Scientist: The target is an HTH hxlR-type domain-containing protein from Actinomycetes, or possibly one domain of it: MSQDSGPTNLGGPRVCPIADALTVVGERWSLLVLRELDFGVHRFSDIQVNTGAPRETLALRLKRLEDAGLIERRQYSARPPRAEYHLTESGRDIAPVLAALRRWGERHVAPVG

The starting nanobody, numbered sequentially along its chain, is: QVQLQESGGGLVQAGGSLRLSCAASERSVSDLSMGWFRQAPGREREFLAQINRNSGRTYYAESVKDRTTISRDNAKNTVYLEMNNLNADDTGIYFCAASNFNLKLTKQNANYWGQGTQVTVSS

Folding the sequences together gives this model.
Amino acid sequence: MSQDSGPTNLGGPRVCPIADALTVVGERWSLLVLRELDFGVHRFSDIQVNTGAPRETLALRLKRLEDAGLIERRQYSARPPRAEYHLTESGRDIAPVLAALRRWGERHVAPVG
Amino acid sequence: QVQLQESGGGLVQAGGSLRLSCAASERSVSDLSMGWFRQAPGREREFLAQINRNSGRTYYAESVKDRTTISRDNAKNTVYLEMNNLNADDTGIYFCAASNFNLKLTKQNANYWGQGTQVTVSS
């Protein structure tokens, strides 16, 4: 649905789809978590190693992404209980955003060894 | 925890109208994206209408947009669904749903659901 472009914001921040998207994907680590799932890394511990996120923070990011419908949790073991995380259809739509951010980073971020 | 309570369901004559209410607790309805789904017997849950948090912009499923209105009353902390020209295909359970996010509502991103209210359309 197109958004009304008239003056609609009296006394508050601009309403826009970028701002709304950032409430979902704009917290530290969130896009890196999505990157890992896009690469096919699905287990909590592997995501943690690859992102460097503190354990409790990663759990919060995964929960928020799940609540927003970008990822889903699938249990693959009952003893002990173990789960994997997978992108949903909406979650997979982040791939072009990751690609654009990667291209920007390659051009503008200082090289690392 | 946000709780949603639907009301206004029941038996309605074909050609008639319905007006469903969804009262929210613990959060303002203006701080949630809220909407309505329905589920006919043997069918999957179907999106009907949504009103976005803060801005109040509305979206409708194409199949019902010409006879459906979603609205919000902040003073009563309630969201309403009005639908006209009912027919037998409108029979089903109507669910209020809400999301913390300004996203198009889906089953996967709706964080809160009401228990549903039955609407039955008779001829």

Colleague: All structures and outcomes here are computed predictions, with no binding measurements behind them.

Scientist: I'm worried Y59I/Q108N might wreck binding. Should I be?

Colleague: Yes, binding is predicted to worsen. These mutations shorten a CDR2 and a CDR3 side chain, but neither version docks convincingly, so contacts can't explain it. The starting design remains the parent sequence.

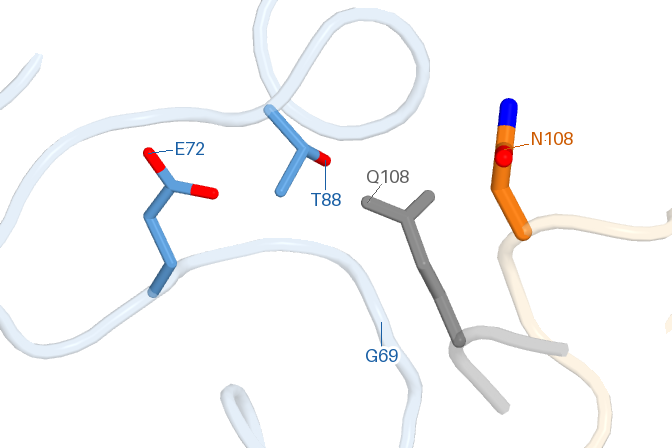
Q108N near target G69, E72 and T88, with the old side chain gray, the new one orange and target residues blue. Dashes in these pictures mark polar contacts in a single prediction; the discussion ignores those that don't recur across predictions.

Scientist: Is F101P/K104Y expected to increase affinity?

Colleague: No, a decrease is expected, so we drop it. Proline restricts the CDR3 backbone and tyrosine removes a positive charge, though the placement is too uncertain to blame either.

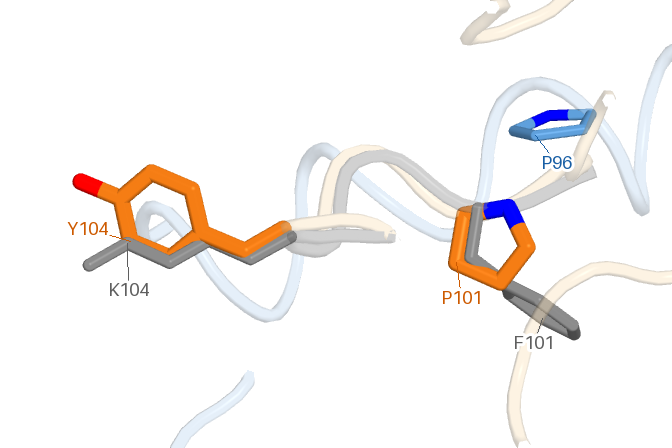
F101P/K104Y near target P96, with the old binder laid onto the new pose.

Scientist: What happens to affinity with L103N/N109S?

Colleague: Predicted affinity falls. CDR3 loses a hydrophobic side chain and has a polar one shortened, with still no dependable pose. The parent sequence stays.

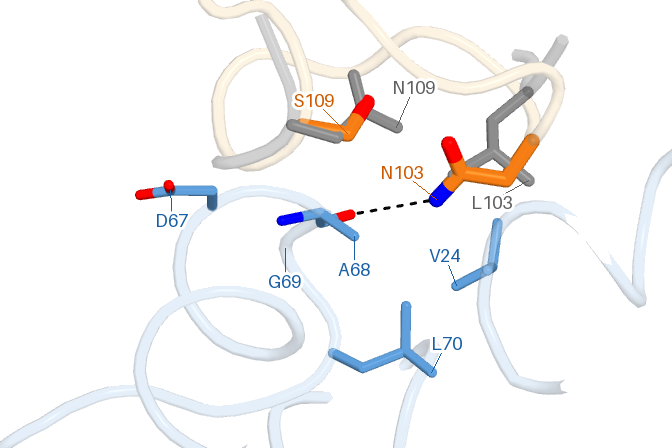
L103N/N109S with target V24, D67, A68, G69 and L70.

Scientist: Should I worry about Y59N/N109L?

Colleague: Yes, predicted binding is weaker, and we discard it. CDR2 gives up an aromatic ring and CDR3 gains a leucine, without settling where the binder sits.

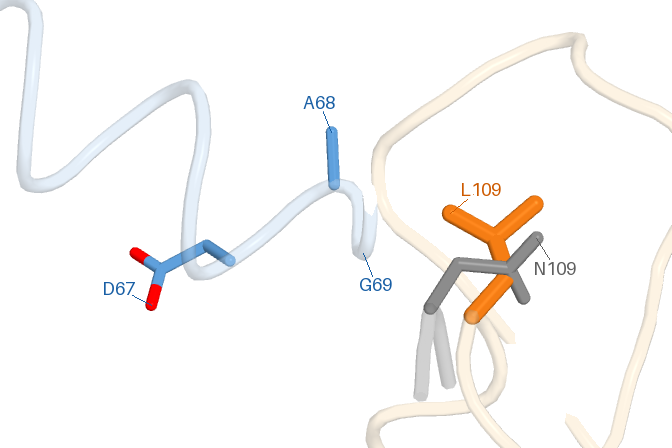
N109L with target D67, A68 and G69.

Scientist: Is F101D/K104R/Q108I expected to raise affinity?

Colleague: No, it is expected to lower it, so we pass. CDR3 trades a ring for an acid, one base for another and an amide for a hydrophobe. No reliable interface emerges to show which matters.

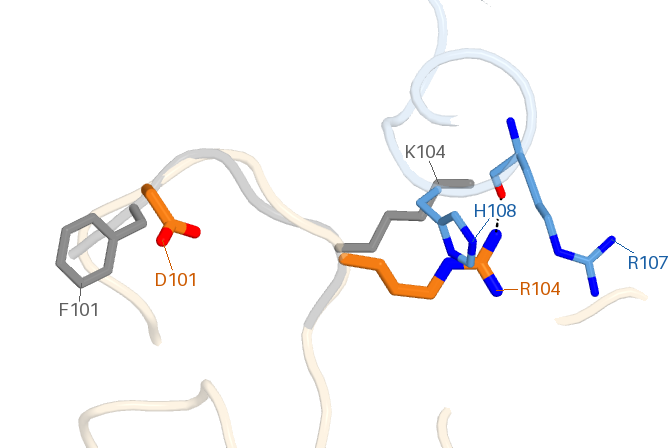
F101D/K104R near target R107 and H108, with the old binder laid onto the new pose.

Scientist: What does N102K/Q108N do to affinity?

Colleague: Computed affinity drops. The extra positive charge and shorter amide in CDR3 leave the docking unresolved, and we keep the starting design.

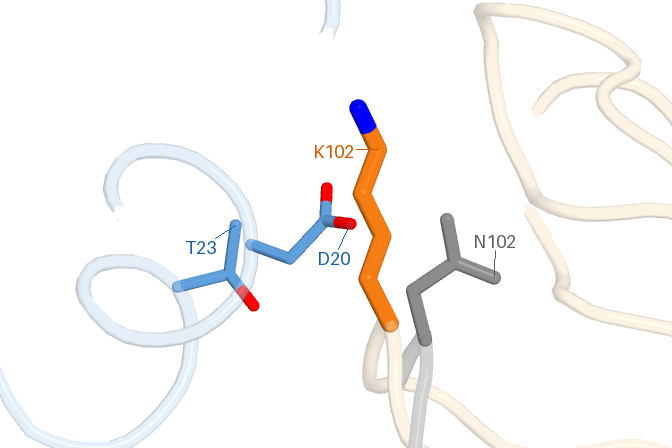
N102K with target D20 and T23.

Scientist: Could N102H/K104F damage binding?

Colleague: Yes, it is predicted to, and it isn't kept. This variant adds two rings to CDR3, but offers no trustworthy contacts to interpret.

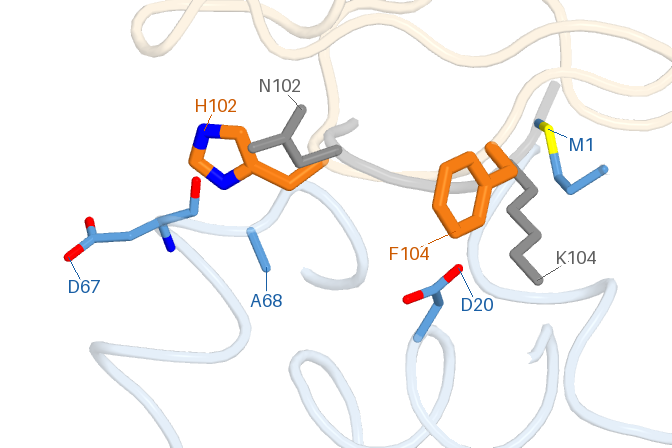
N102H/K104F near target M1, D20, D67 and A68, with the old binder laid onto the new pose.

Scientist: Should we expect higher affinity from R57K/F101V?

Colleague: No, expect lower. CDR2 keeps its charge and CDR3 gets a smaller hydrophobe, yet the pose remains uncertain. We stay with the starting design.

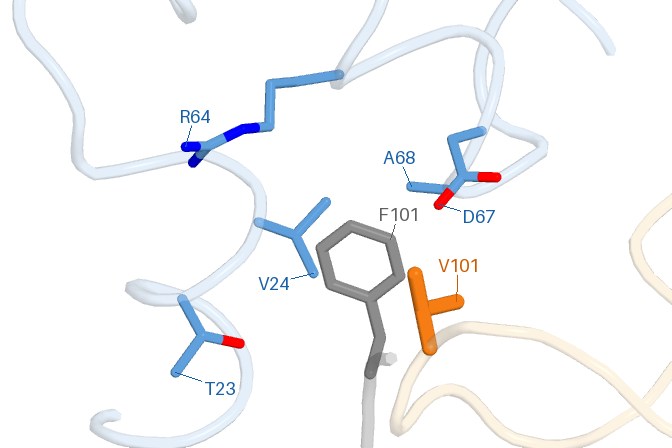
F101V with target T23, V24, R64, D67 and A68.

Scientist: What happens when L105F/Q108R is introduced?

Colleague: Predicted affinity rises, and this becomes the parent sequence. The binder now has a credible pose, in which its R108 in CDR3 forms a salt bridge with target strand residue E72 and rests against target T88. Arginine offers reach and a positive charge, which the asparagine and isoleucine tried there lack. Binder F105 makes no consistent contact, so arginine is the likelier cause, although the two aren't tested separately.

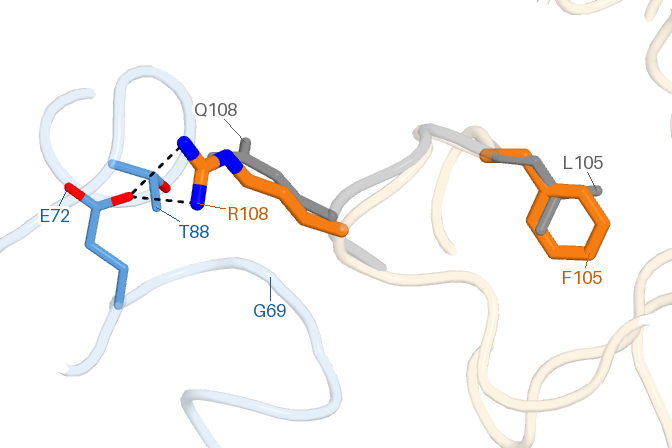
L105F/Q108R with target G69, E72 and T88.

Scientist: I'm worried N52S/S55D might hurt binding. Should I be?

Colleague: No, it is predicted to help, and we carry both forward. In CDR2, position 52 has no lasting target contact either way, and D55 touches target V15 just as serine did. What's new is a salt bridge from binder R57 to target D20, so the mutations may work by repositioning the loop.

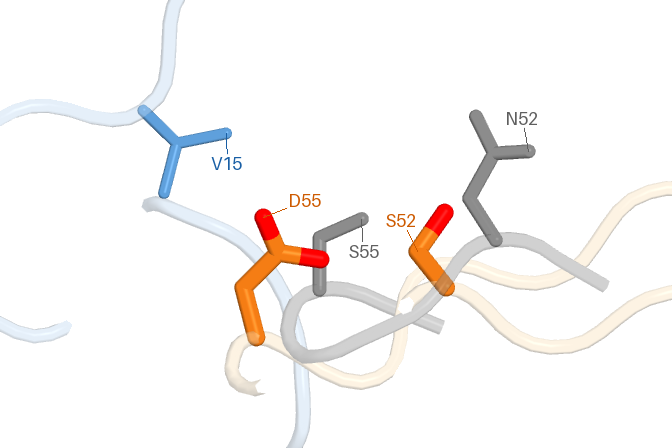
N52S/S55D with target V15.

Scientist: Is N102W/N111Y expected to increase affinity?

Colleague: No, a large decrease is expected, and we reject it. In the parent sequence's CDR3, N102 nestles against target D20 and hydrogen-bonds to it, while N111 hydrogen-bonds to the backbone of target D67. With the mutations, the pose becomes unreliable. Bulky rings probably fit poorly where compact amides made those bonds.

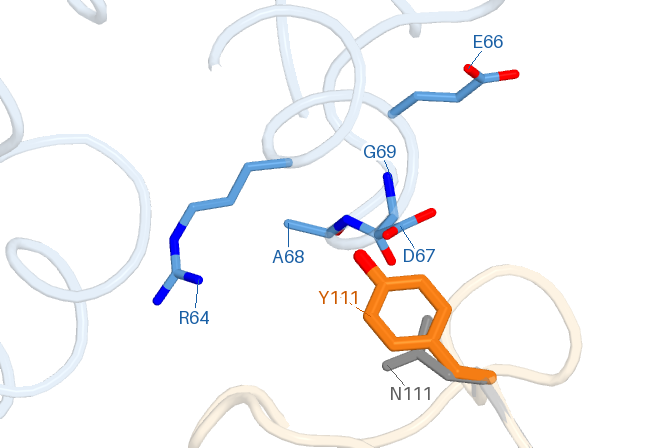
N111Y near target R64, E66, D67, A68 and G69, with the variant laid onto the earlier design's pose.

Scientist: What happens to affinity with N102K/R108N?

Colleague: It falls steeply in the prediction, so the parent sequence stands. The variant replaces the binder's partners for both target D20 and E72, and no longer docks clearly. Lysine might seem suited to an aspartate, but any benefit fails to offset the combined change.

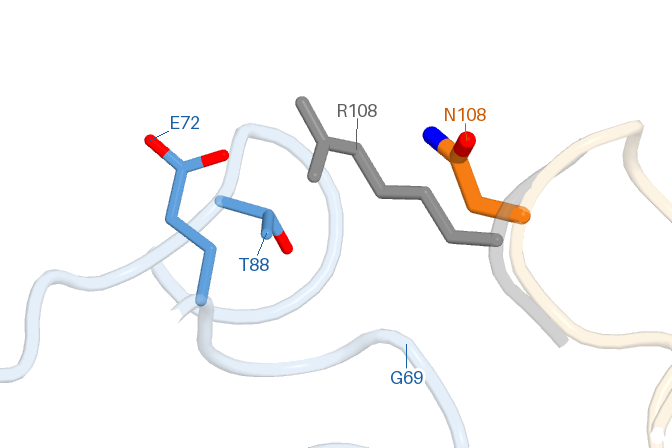
R108N near target G69, E72 and T88, with the variant laid onto the earlier design's pose.

Scientist: Is G56S/R57I a risk to binding?

Colleague: Yes, binding is predicted to weaken, and we leave it behind. Binder R57 lies against target V15 and pairs with target D20, whereas isoleucine maintains neither contact. Binder position 56 has no regular contact before or after, so losing arginine's length and charge is the more plausible cause.

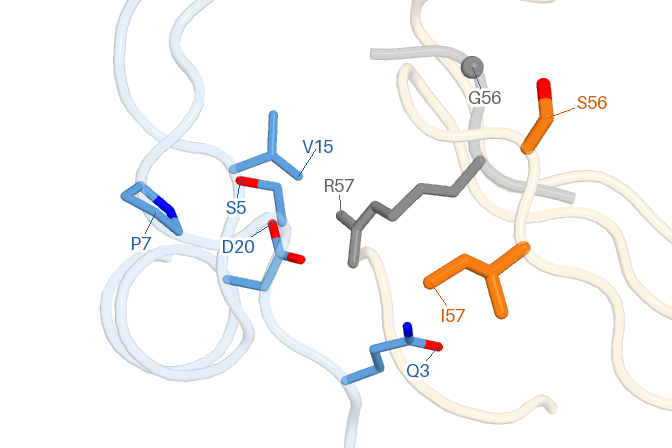
G56S/R57I with target Q3, S5, P7, V15 and D20.

Scientist: Is D55M/N102Y expected to improve affinity?

Colleague: No, a sharp decline is expected, and it's discarded. Binder D55 was touching target V15 and binder N102 was bonded to target D20, but the variant has no dependable placement. Every larger residue tried at 102 accompanies a predicted loss, suggesting a tight fit, though always alongside another mutation.

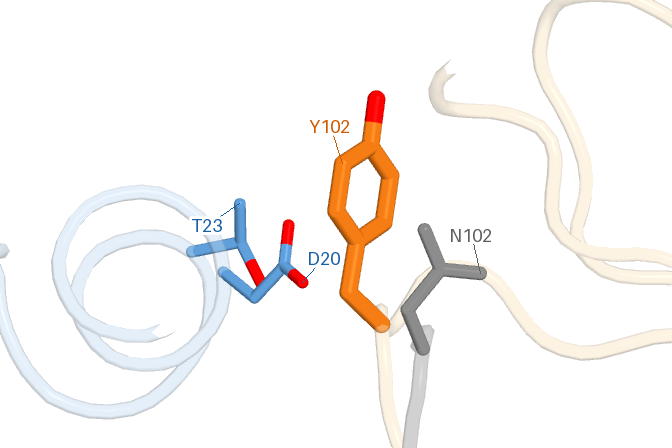
N102Y with target D20 and T23.

Scientist: How does affinity respond to S99G/N100K/T106S?

Colleague: It is predicted to rise, making this the parent sequence. In CDR3, N100 had no stable contact, while K100 lies along target helix residue D67 and forms a salt bridge with it. Binder F101 also gains contact with target T23. Binder positions 99 and 106 remain out of regular contact. The new charge pair is an appealing explanation, but glycine could also help the loop adjust.

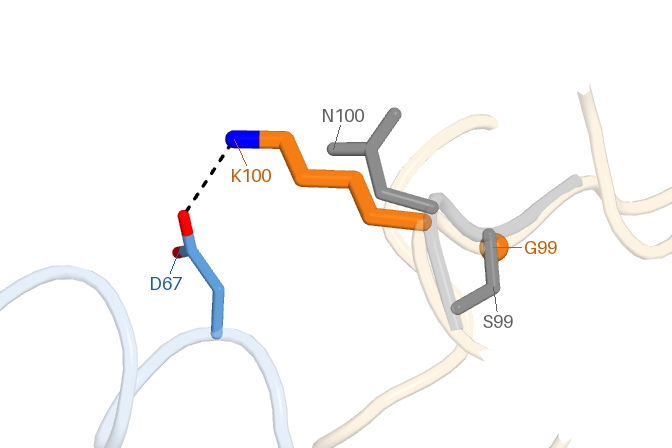
S99G/N100K with target D67.

Scientist: Might G56N/K100R/R108P wreck binding?

Colleague: Yes, predicted binding is much worse, so we don't adopt it. The parent sequence pairs K100 with target D67, and its R108 pairs with target E72 while touching target G69 and T88. The variant's pose is uncertain. Proline can't form a salt bridge and constrains the loop, making it the main suspect. Arginine at 100 keeps the charge and binder G56 had no persistent contact, but neither mutation can be cleared.

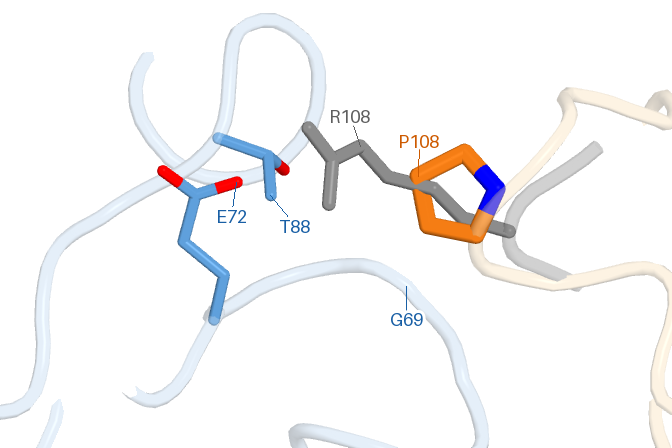
R108P with target G69, E72 and T88.

Scientist: Is S33N/I51T expected to increase affinity?

Colleague: Yes, an increase is expected, and we keep both. Neither position 33 in CDR1 nor 51 in CDR2 contacts the target consistently, before or after, so the contacts don't explain the gain.

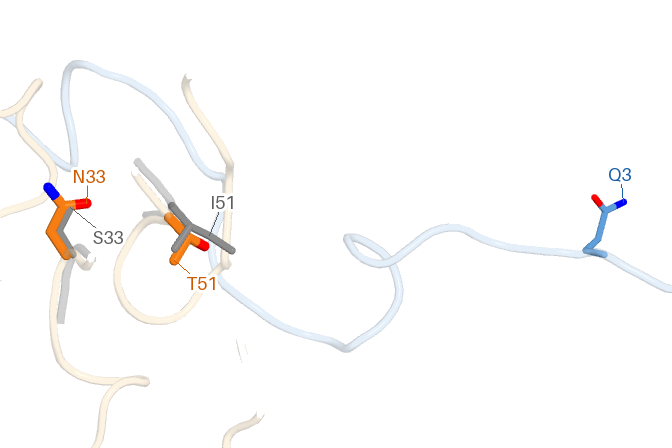
S33N/I51T with target Q3.

Scientist: Which design is best overall?

Colleague: That last variant, which has a confidently modelled interface and is predicted to bind far better than the starting design: QVQLQESGGGLVQAGGSLRLSCAASERSVSDLNMGWFRQAPGREREFLAQTSRNDGRTYYAESVKDRTTISRDNAKNTVYLEMNNLNADDTGIYFCAAGKFNLKFSKRNANYWGQGTQVTVSS

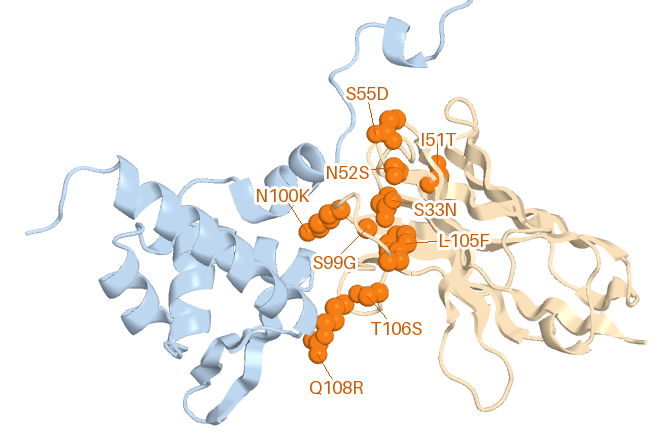
The final complex, with the target pale blue, the binder pale orange and side chains that differ from the start as orange spheres.

Scientist: So what does this target want from a binder?

Colleague: The predictions favor long, positively charged side chains facing three of its acids: binder R57 for target D20, K100 for D67 and R108 for E72. They also favor compact hydrogen-bonding amides, with binder N102 at target D20 and binder N111 at the backbone of target D67.

Hydrophobic side chains cover the helical surface. Binder F101 meets target T23, V24, R64, D67 and A68, and binder L103 meets target V24 and A68. Binder N109 also touches target A68, while binder D55 and R57 contact target V15.

The predictions argue against removing the charge at binder 57 or 108, enlarging 102 or 111, and giving up the ring at 101 or the leucine at 103. Every variant combines mutations, however, so these preferences are inferred, and those for 101 and 103 rest on their final contacts and on variants with uncertain poses.